Interviewer: Which surface does this 74-residue minibinder cover on its target, the twitching motility protein PilT from Lentisphaerota?

The target sequence is MKSIDTNILVRFLVGDDAAQAEIVRKTFERAERRGDSYFVCTAVVLELIWVLESVYELSGDEIRMSFEKMLQLPVLEFENRDIIAKLVESDRRHILDLPDLLIGLNAKIHGCDTTLTFDKKASGSTLFELLH

The starting binder is GAEERKREFEEVHLEAYVLGLETKDADIKSEAASIAKELREAQKNYSDEEFYKELEILKERLKKAQEKYEKLQN

Predicted starting complex, target first:
């Protein structure tokens, strides 16, 4: 099984390079016919959120829709699918932005009680704890 | 004002982005991506007058792309 990086997911989602988007579409189609999948690690998920926000100026809703779409693709095997589902289900008015939510959830899955932070707003979530 | 402009940008950008996510047609996907990109450039670089002129052009392009999408679904 091979992994894919952020650029491939951006071409799939945004389609802002028609030639590369077509290559990705065909690659995913062939993989689906063969019953193959591609690994998407949590680091790539975090980078994708940052790229979609900063480069493509997507809203939180557009990013959630992007992940919802990707969850429907059997060719994508996420390192932790439950984290992705929680990102999709999060309310736009949630205390944590999507990168912080991902960071806090990832730490919990690895057995941490909380994640320490200087960010007073983030410490309002039970996933984080303010460092004094 | 600036808040109304931002809300209108976000509304039309969302519609274009969703069209690009849902379509299987390469031409529609390319057009949706182009509309979204041109809208982002207009939001960054245009005066209010220039922005609203461009917004109307992009909304018409989006309407045509959406109609083509709906036709292909049947």

Designer: It covers two stretches of helix and loop, around target residues F12 to G15 and Y56 to S66. On the binder's first helix, H13, L14, Y17, V18 and L21 meet a patch formed by the target's L13, V14, L58, E62, M65 and S66. On its second, K29 reaches the backbone of target F12, while R40 and K44 meet target Y56 and E57. All structures and binding effects here are computed, not measured.

Interviewer: With that as the parent sequence, how does Y17G/A26D/R40A affect recognition of the target?

Designer: Predicted recognition suffers greatly, and no reliable pose emerges. Glycine removes the ring that lies against target V14, L58 and E62 and hydrogen-bonds to S66. Alanine cannot replace arginine against target Y56, and D26 puts an acid near target E22. Any of these could contribute.

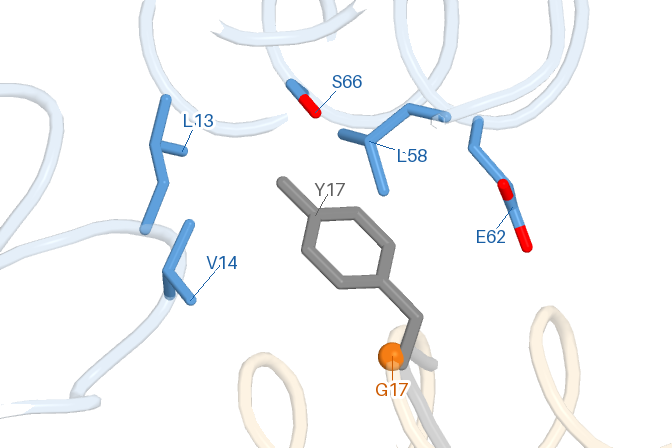
Y17G on the parent's pose near target V14, L58, E62 and S66, with the old side chain gray, the new orange and target residues blue. Dashes in these pictures mark polar contacts in a single prediction; the discussion ignores those that don't recur across predictions.

Interviewer: Is K44Y predicted to bind less well than the parent?

Designer: Yes, much weaker binding is predicted. Lysine forms a salt bridge with target E57, whereas tyrosine only grazes it. That acid probably needs a well-placed polar partner.

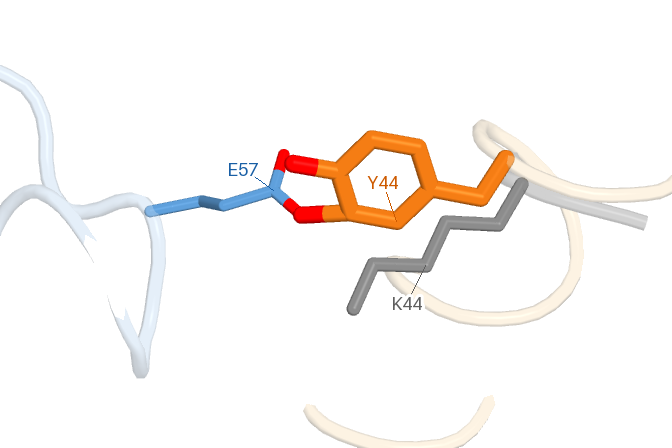
K44Y beside target E57.

Interviewer: If R40Q were the only difference, would predicted binding stay the same?

Designer: No, it is predicted to fall sharply. Arginine rests against target Y56, and with glutamine the binder has no dependable placement. Losing that contact may matter in this parent, but the cause is uncertain.

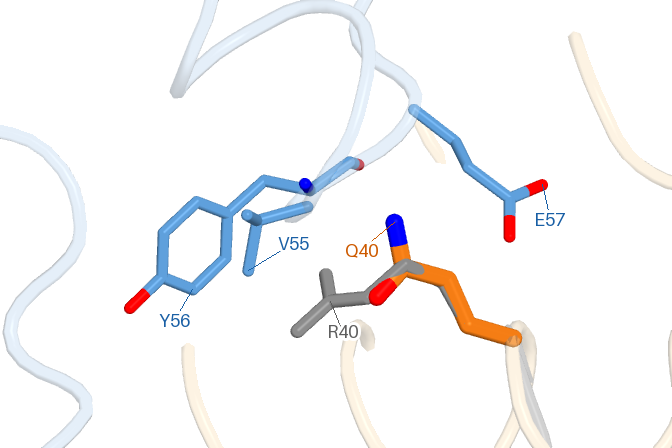
R40Q on the parent's pose, near target V55, Y56 and E57.

Interviewer: Is modelled binding preserved, improved or reduced following L14A/L21H/K29A?

Designer: Greatly reduced, in the prediction. H21 adds hydrogen bonds to target K69 and the L13 backbone, but A14 no longer reaches target M65, and A29 loses the bond to the target's F12 backbone. The losses may outweigh the gains.

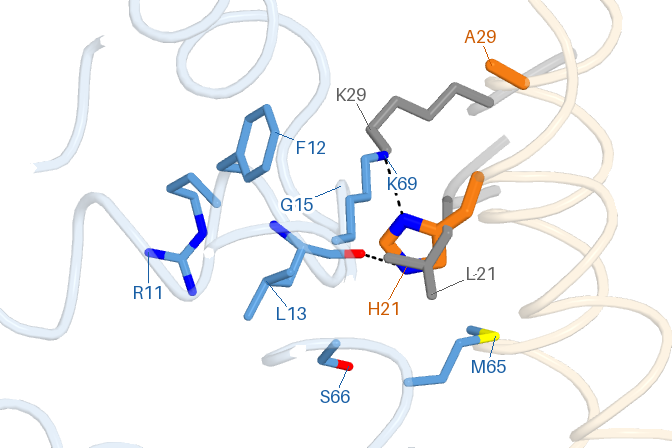
L21H and K29A near target F12, L13, M65 and K69.

Interviewer: What verdict would you give L14E/R40E/K44E?

Designer: Very unfavourable; modelled binding drops, with no trustworthy pose. The parent's residues here contact target E62, M65, Y56 and E57. Placing glutamates against an already acidic surface plausibly causes repulsion.

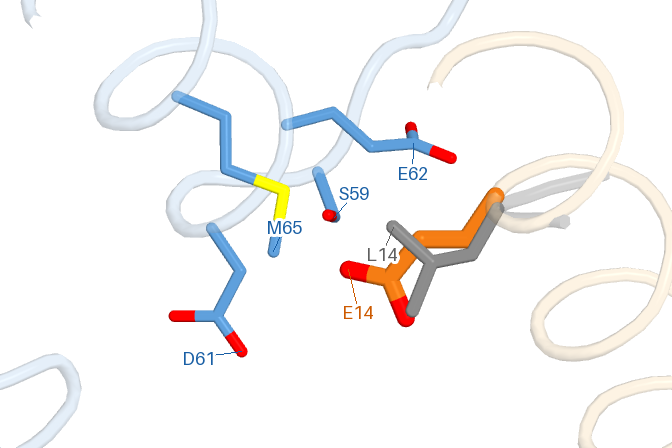
L14E on the parent's pose, near target D61, E62 and M65.

Interviewer: Could you help me understand the effect of E10D?

Designer: Predicted recognition looks essentially the same. Neither acid makes a lasting target contact, and the charge is unchanged. The parent stays.

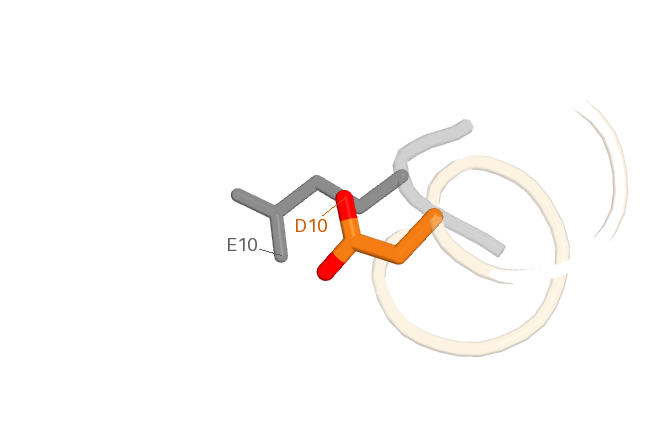
E10D, with no target residue near enough to draw.

Interviewer: Is Y17W expected to weaken binding?

Designer: Yes, weaker binding is expected. Tryptophan keeps tyrosine's partners, adds contact with target L13 and hydrogen-bonds to the target's E62 backbone. These contacts don't explain the decline, though the larger ring may fit less comfortably.

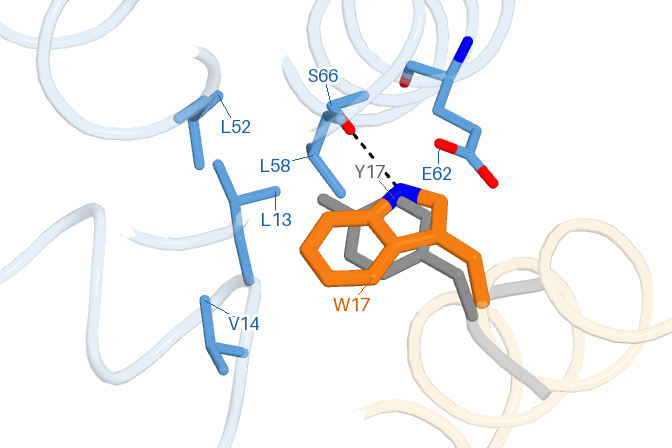
Y17W among target L13, V14, L58, E62 and S66.

Interviewer: Would computed binding be unchanged with L14K/A33F/R40L?

Designer: No, the computed binding decreases. K14 gains a salt bridge to target D61 but approaches the like-charged target R92. F33 lies against target L13, V14 and G15, and L40 contacts target E57 instead of Y56. Binder K29 also loses its bond to the target's F12 backbone. No single change can be blamed.

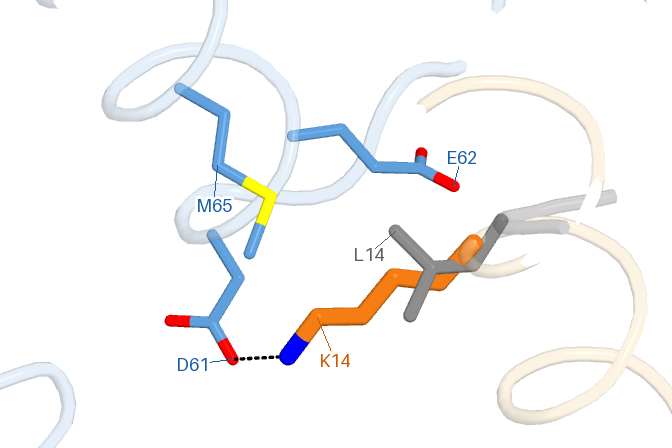
L14K beside target D61, E62 and M65.

Interviewer: Does Y17S/K29D/A33P preserve, improve or reduce predicted binding?

Designer: It reduces predicted binding severely, leaving the pose unresolved. Serine lacks tyrosine's ring, aspartate cannot donate lysine's hydrogen bond to the target's F12 backbone, and proline may distort the binder's second helix.

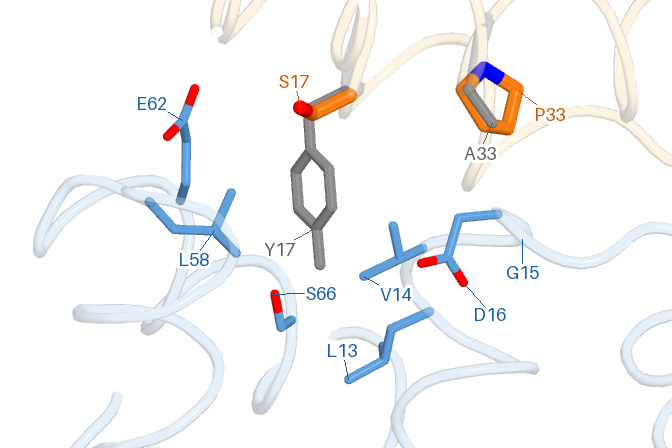
Y17S and A33P on the parent's pose, near target V14, G15, L58 and E62.

Interviewer: And your verdict on E10Q/K29I?

Designer: Unfavourable; predicted binding goes down. Q10 only brushes target E62. I29 rests against target R25, but its side chain cannot hydrogen-bond to the target's F12 backbone as lysine does, a plausible cost.

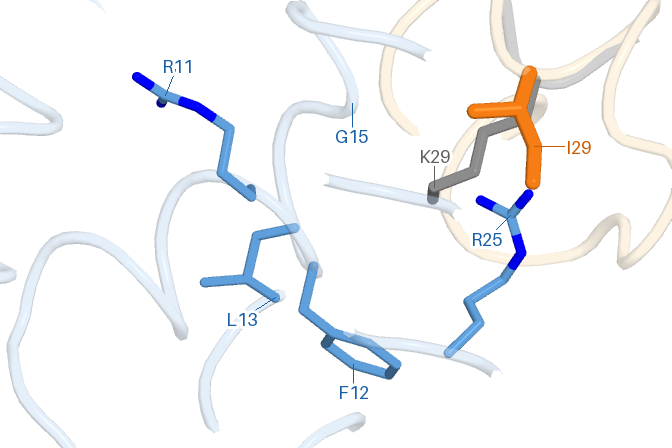
K29I near target F12, L13 and R25.

Interviewer: What does L14Y do to recognition?

Designer: It looks about the same in the model, so the parent is retained. Like leucine, tyrosine sits against target E62 and M65, and the binder's backbone bond to E62 persists. There seems to be room for a ring.

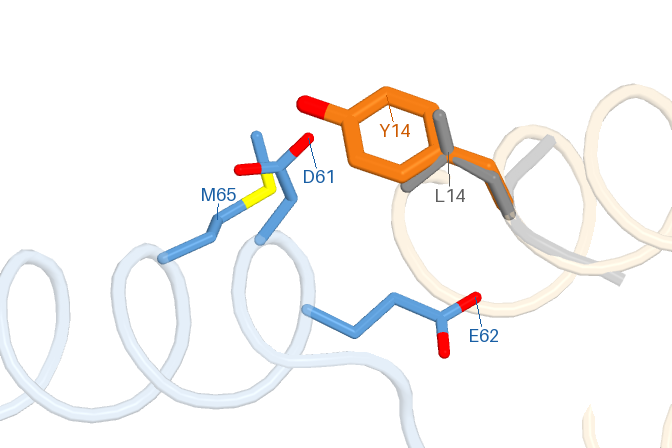
L14Y beside target D61, E62 and M65.

Interviewer: Is H13N/Y17I expected to bind less well than the parent?

Designer: Yes, far weaker binding is predicted, without a convincing pose. Asparagine may not reproduce histidine's hydrogen bond to target E62, and isoleucine has neither tyrosine's flat ring nor its hydroxyl for target S66.

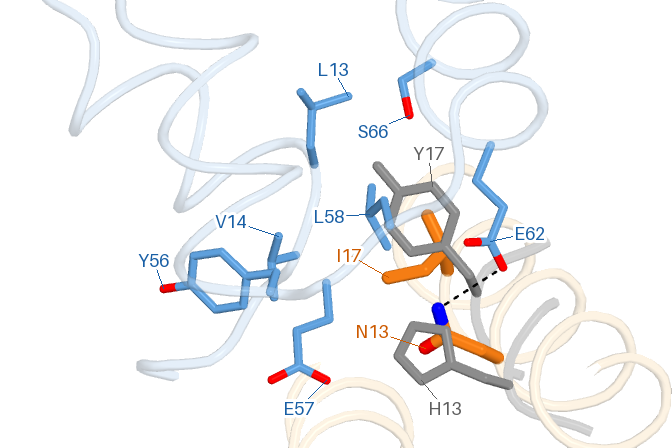
Y17I and H13N near target V14, L58, E62 and S66.

Interviewer: If only H13E/K29Q/R40L differed, would modelled binding hold steady?

Designer: No, it is predicted to decrease steeply, and the binder's placement becomes uncertain. E13 replaces a hydrogen-bond partner of target E62 with a like charge. That is a plausible cause, but the contacts with target F12 and Y56 may be affected too.

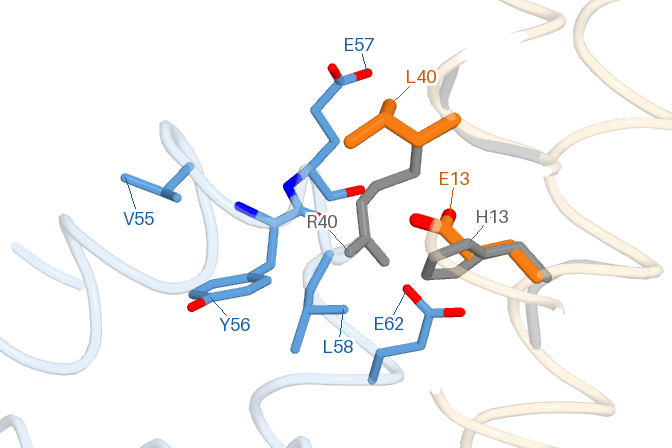
H13E and R40L on the parent's pose, near target Y56, E57 and E62.

Interviewer: Is computed binding preserved, improved or reduced after L14M/K44H/Y46L?

Designer: Improved, by prediction, and this candidate becomes the parent sequence. Flexible M14 keeps leucine's contacts and extends to target D61. H44 exchanges the salt bridge for a hydrogen bond and close packing with target E57, which binder R40 now also touches. Position 46, in a binder loop, has no persistent target contact before or after. The three changes share the credit.

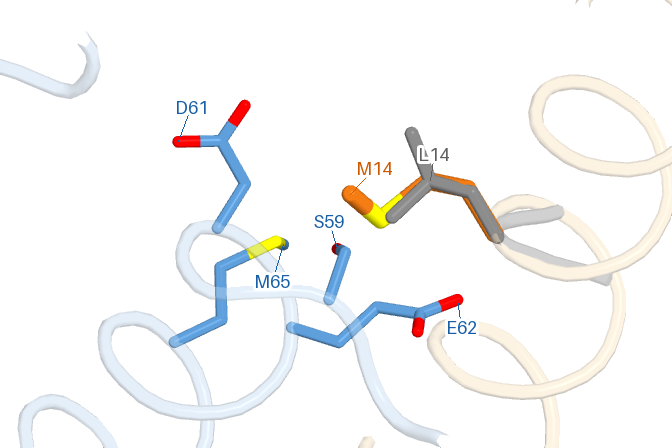
L14M beside target S59, D61, E62 and M65.

Interviewer: How would you judge Y17W/K29R/H44K against this parent?

Designer: Unfavourable; modelled binding goes down. W17 again adds contacts, and R29 bonds to the backbones of target F12 and L13. However, the restored K44 makes no stable contact, binder R40 leaves target E57, and binder L21 leaves target L13. Those losses, or the tryptophan itself, could be responsible.

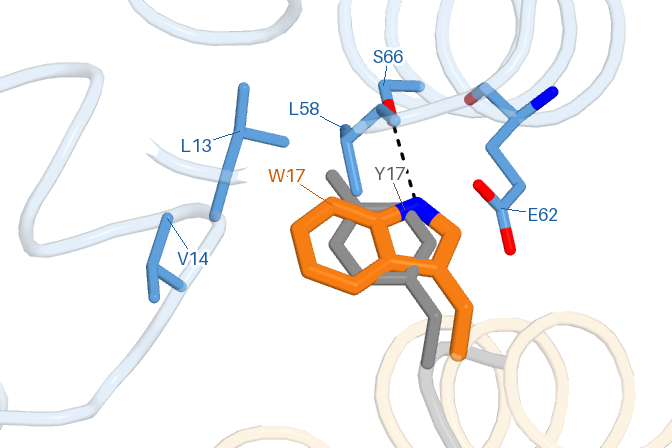
Y17W among target L13, V14, L58, E62 and S66.

Interviewer: I wonder how S30F affects recognition.

Designer: Predicted recognition improves, and the change is carried forward. Serine scarcely reaches target G15 and A18, while phenylalanine lies across target D16, D17 and A18. Binder K29, A33 and R40 also gain contacts, although binder Y17 loses target V14. The ring probably covers surface that serine leaves open.

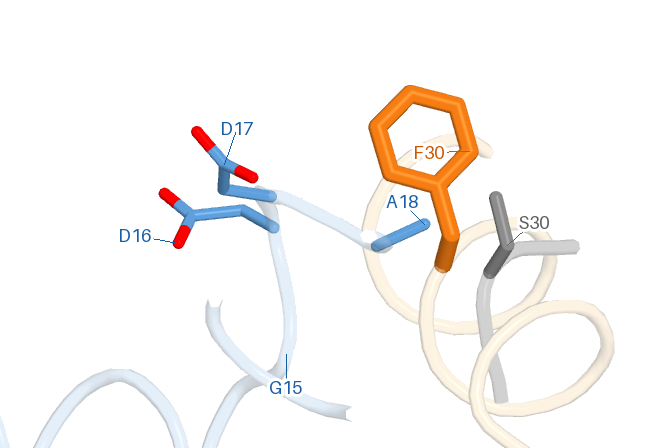
S30F beside target G15, D16, D17 and A18.

Interviewer: Is weaker binding predicted for D27E?

Designer: No, comparable binding is expected. Aspartate just skims target A18, and glutamate makes no consistent contact, so little seems at stake. D27 stays.

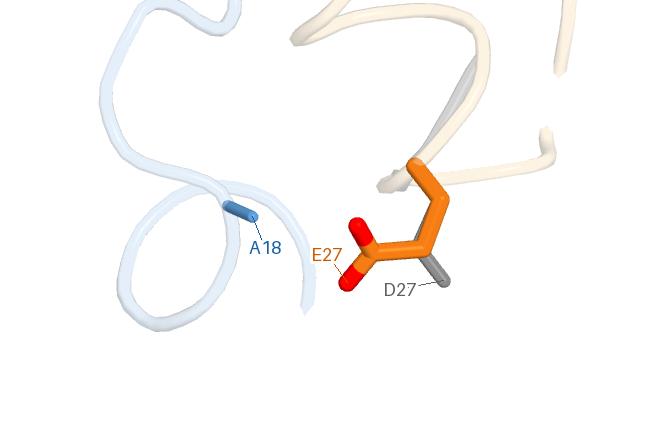
D27E near target A18.

Interviewer: With K29Q/R40N as the only difference, would computed binding remain the same?

Designer: No, it is predicted to increase, making this the parent. Q29 keeps lysine's contacts with target F12, V14 and G15, and adds hydrogen bonds to the target's L13 backbone and R25. An amide can both donate and accept, which may suit backbone carbonyls beside an arginine. N40 gives up target Y56 but still touches E57, so this background can do without arginine. Binder L21 and K24 also gain contacts with target K69 and R25, respectively. Neither change is isolated.

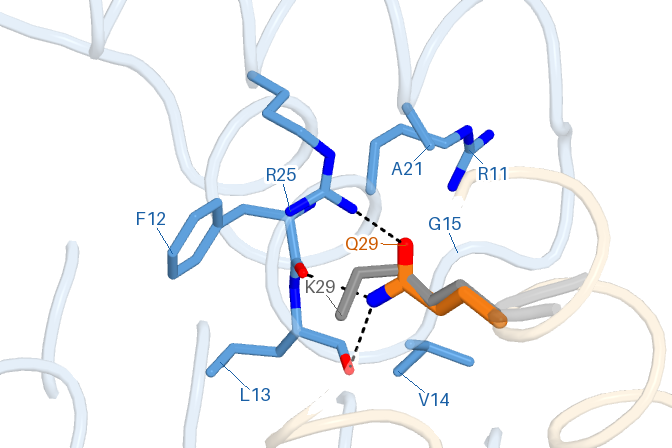
K29Q among target F12, L13, V14, G15 and R25.

Interviewer: Does A26V/Q29F/A33N preserve, improve or reduce modelled binding?

Designer: Predicted binding is greatly reduced. F29 lies against target L13, V14 and G15 but loses all of glutamine's hydrogen bonds. V26 loses target A18, N33 loses target D16, and binder L21 leaves target L13 and K69. Nonpolar contact at position 29 may be a poor substitute, though the other changes could matter as much.

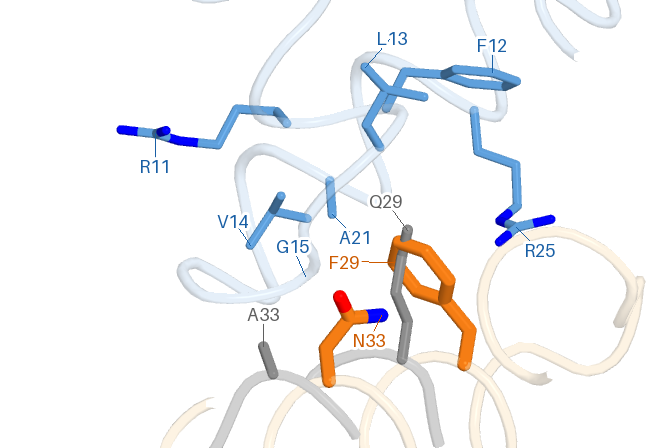
Q29F and A33N near target F12, L13, V14, G15 and R25.

Interviewer: Which design comes out best overall?

Designer: The one carrying L14M/K29Q/S30F/R40N/K44H/Y46L. It has a confidently modelled interface and is predicted to bind far better than the start.

Its sequence is GAEERKREFEEVHMEAYVLGLETKDADIQFEAASIAKELNEAQHNLSDEEFYKELEILKERLKKAQEKYEKLQN

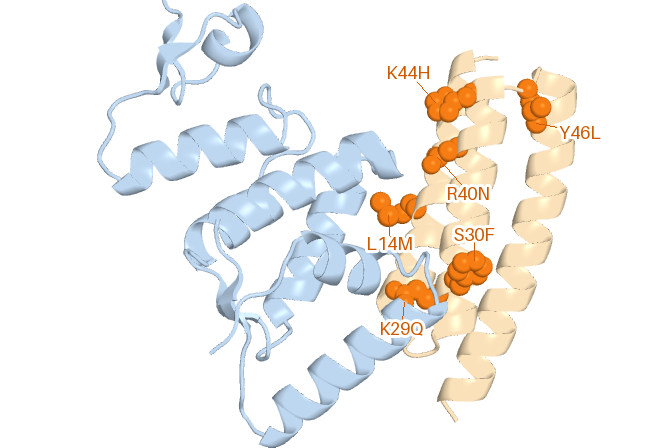
The final complex, with the target pale blue, the binder pale orange and side chains that differ from the start as orange spheres.

Interviewer: So what does this target want from a binder?

Designer: On the binder's first helix, the predictions favour tyrosine at 17, against target L58 and E62 and bonded to S66. They favour a sizeable uncharged side chain at 14, such as methionine, with V18 and L21 completing the cover over target M65. H13 supplies a hydrogen bond to target E62.

On the second helix, they favour a hydrogen-bonding residue such as glutamine at 29 for the target's F12 and L13 backbone, and phenylalanine at 30 over target D16 and A18. The best design keeps alanines at 26 and 33, and meets target E57 with N40 and H44. Support for F30 comes from a single change, while the other adopted changes come in groups.

The predictions argue against tryptophan at 17, tyrosine at 44 and, in the starting background, glutamine at 40. From combined changes, they also caution against small or aliphatic residues at 17, nonpolar ones at 29, and acids facing target E57 and E62.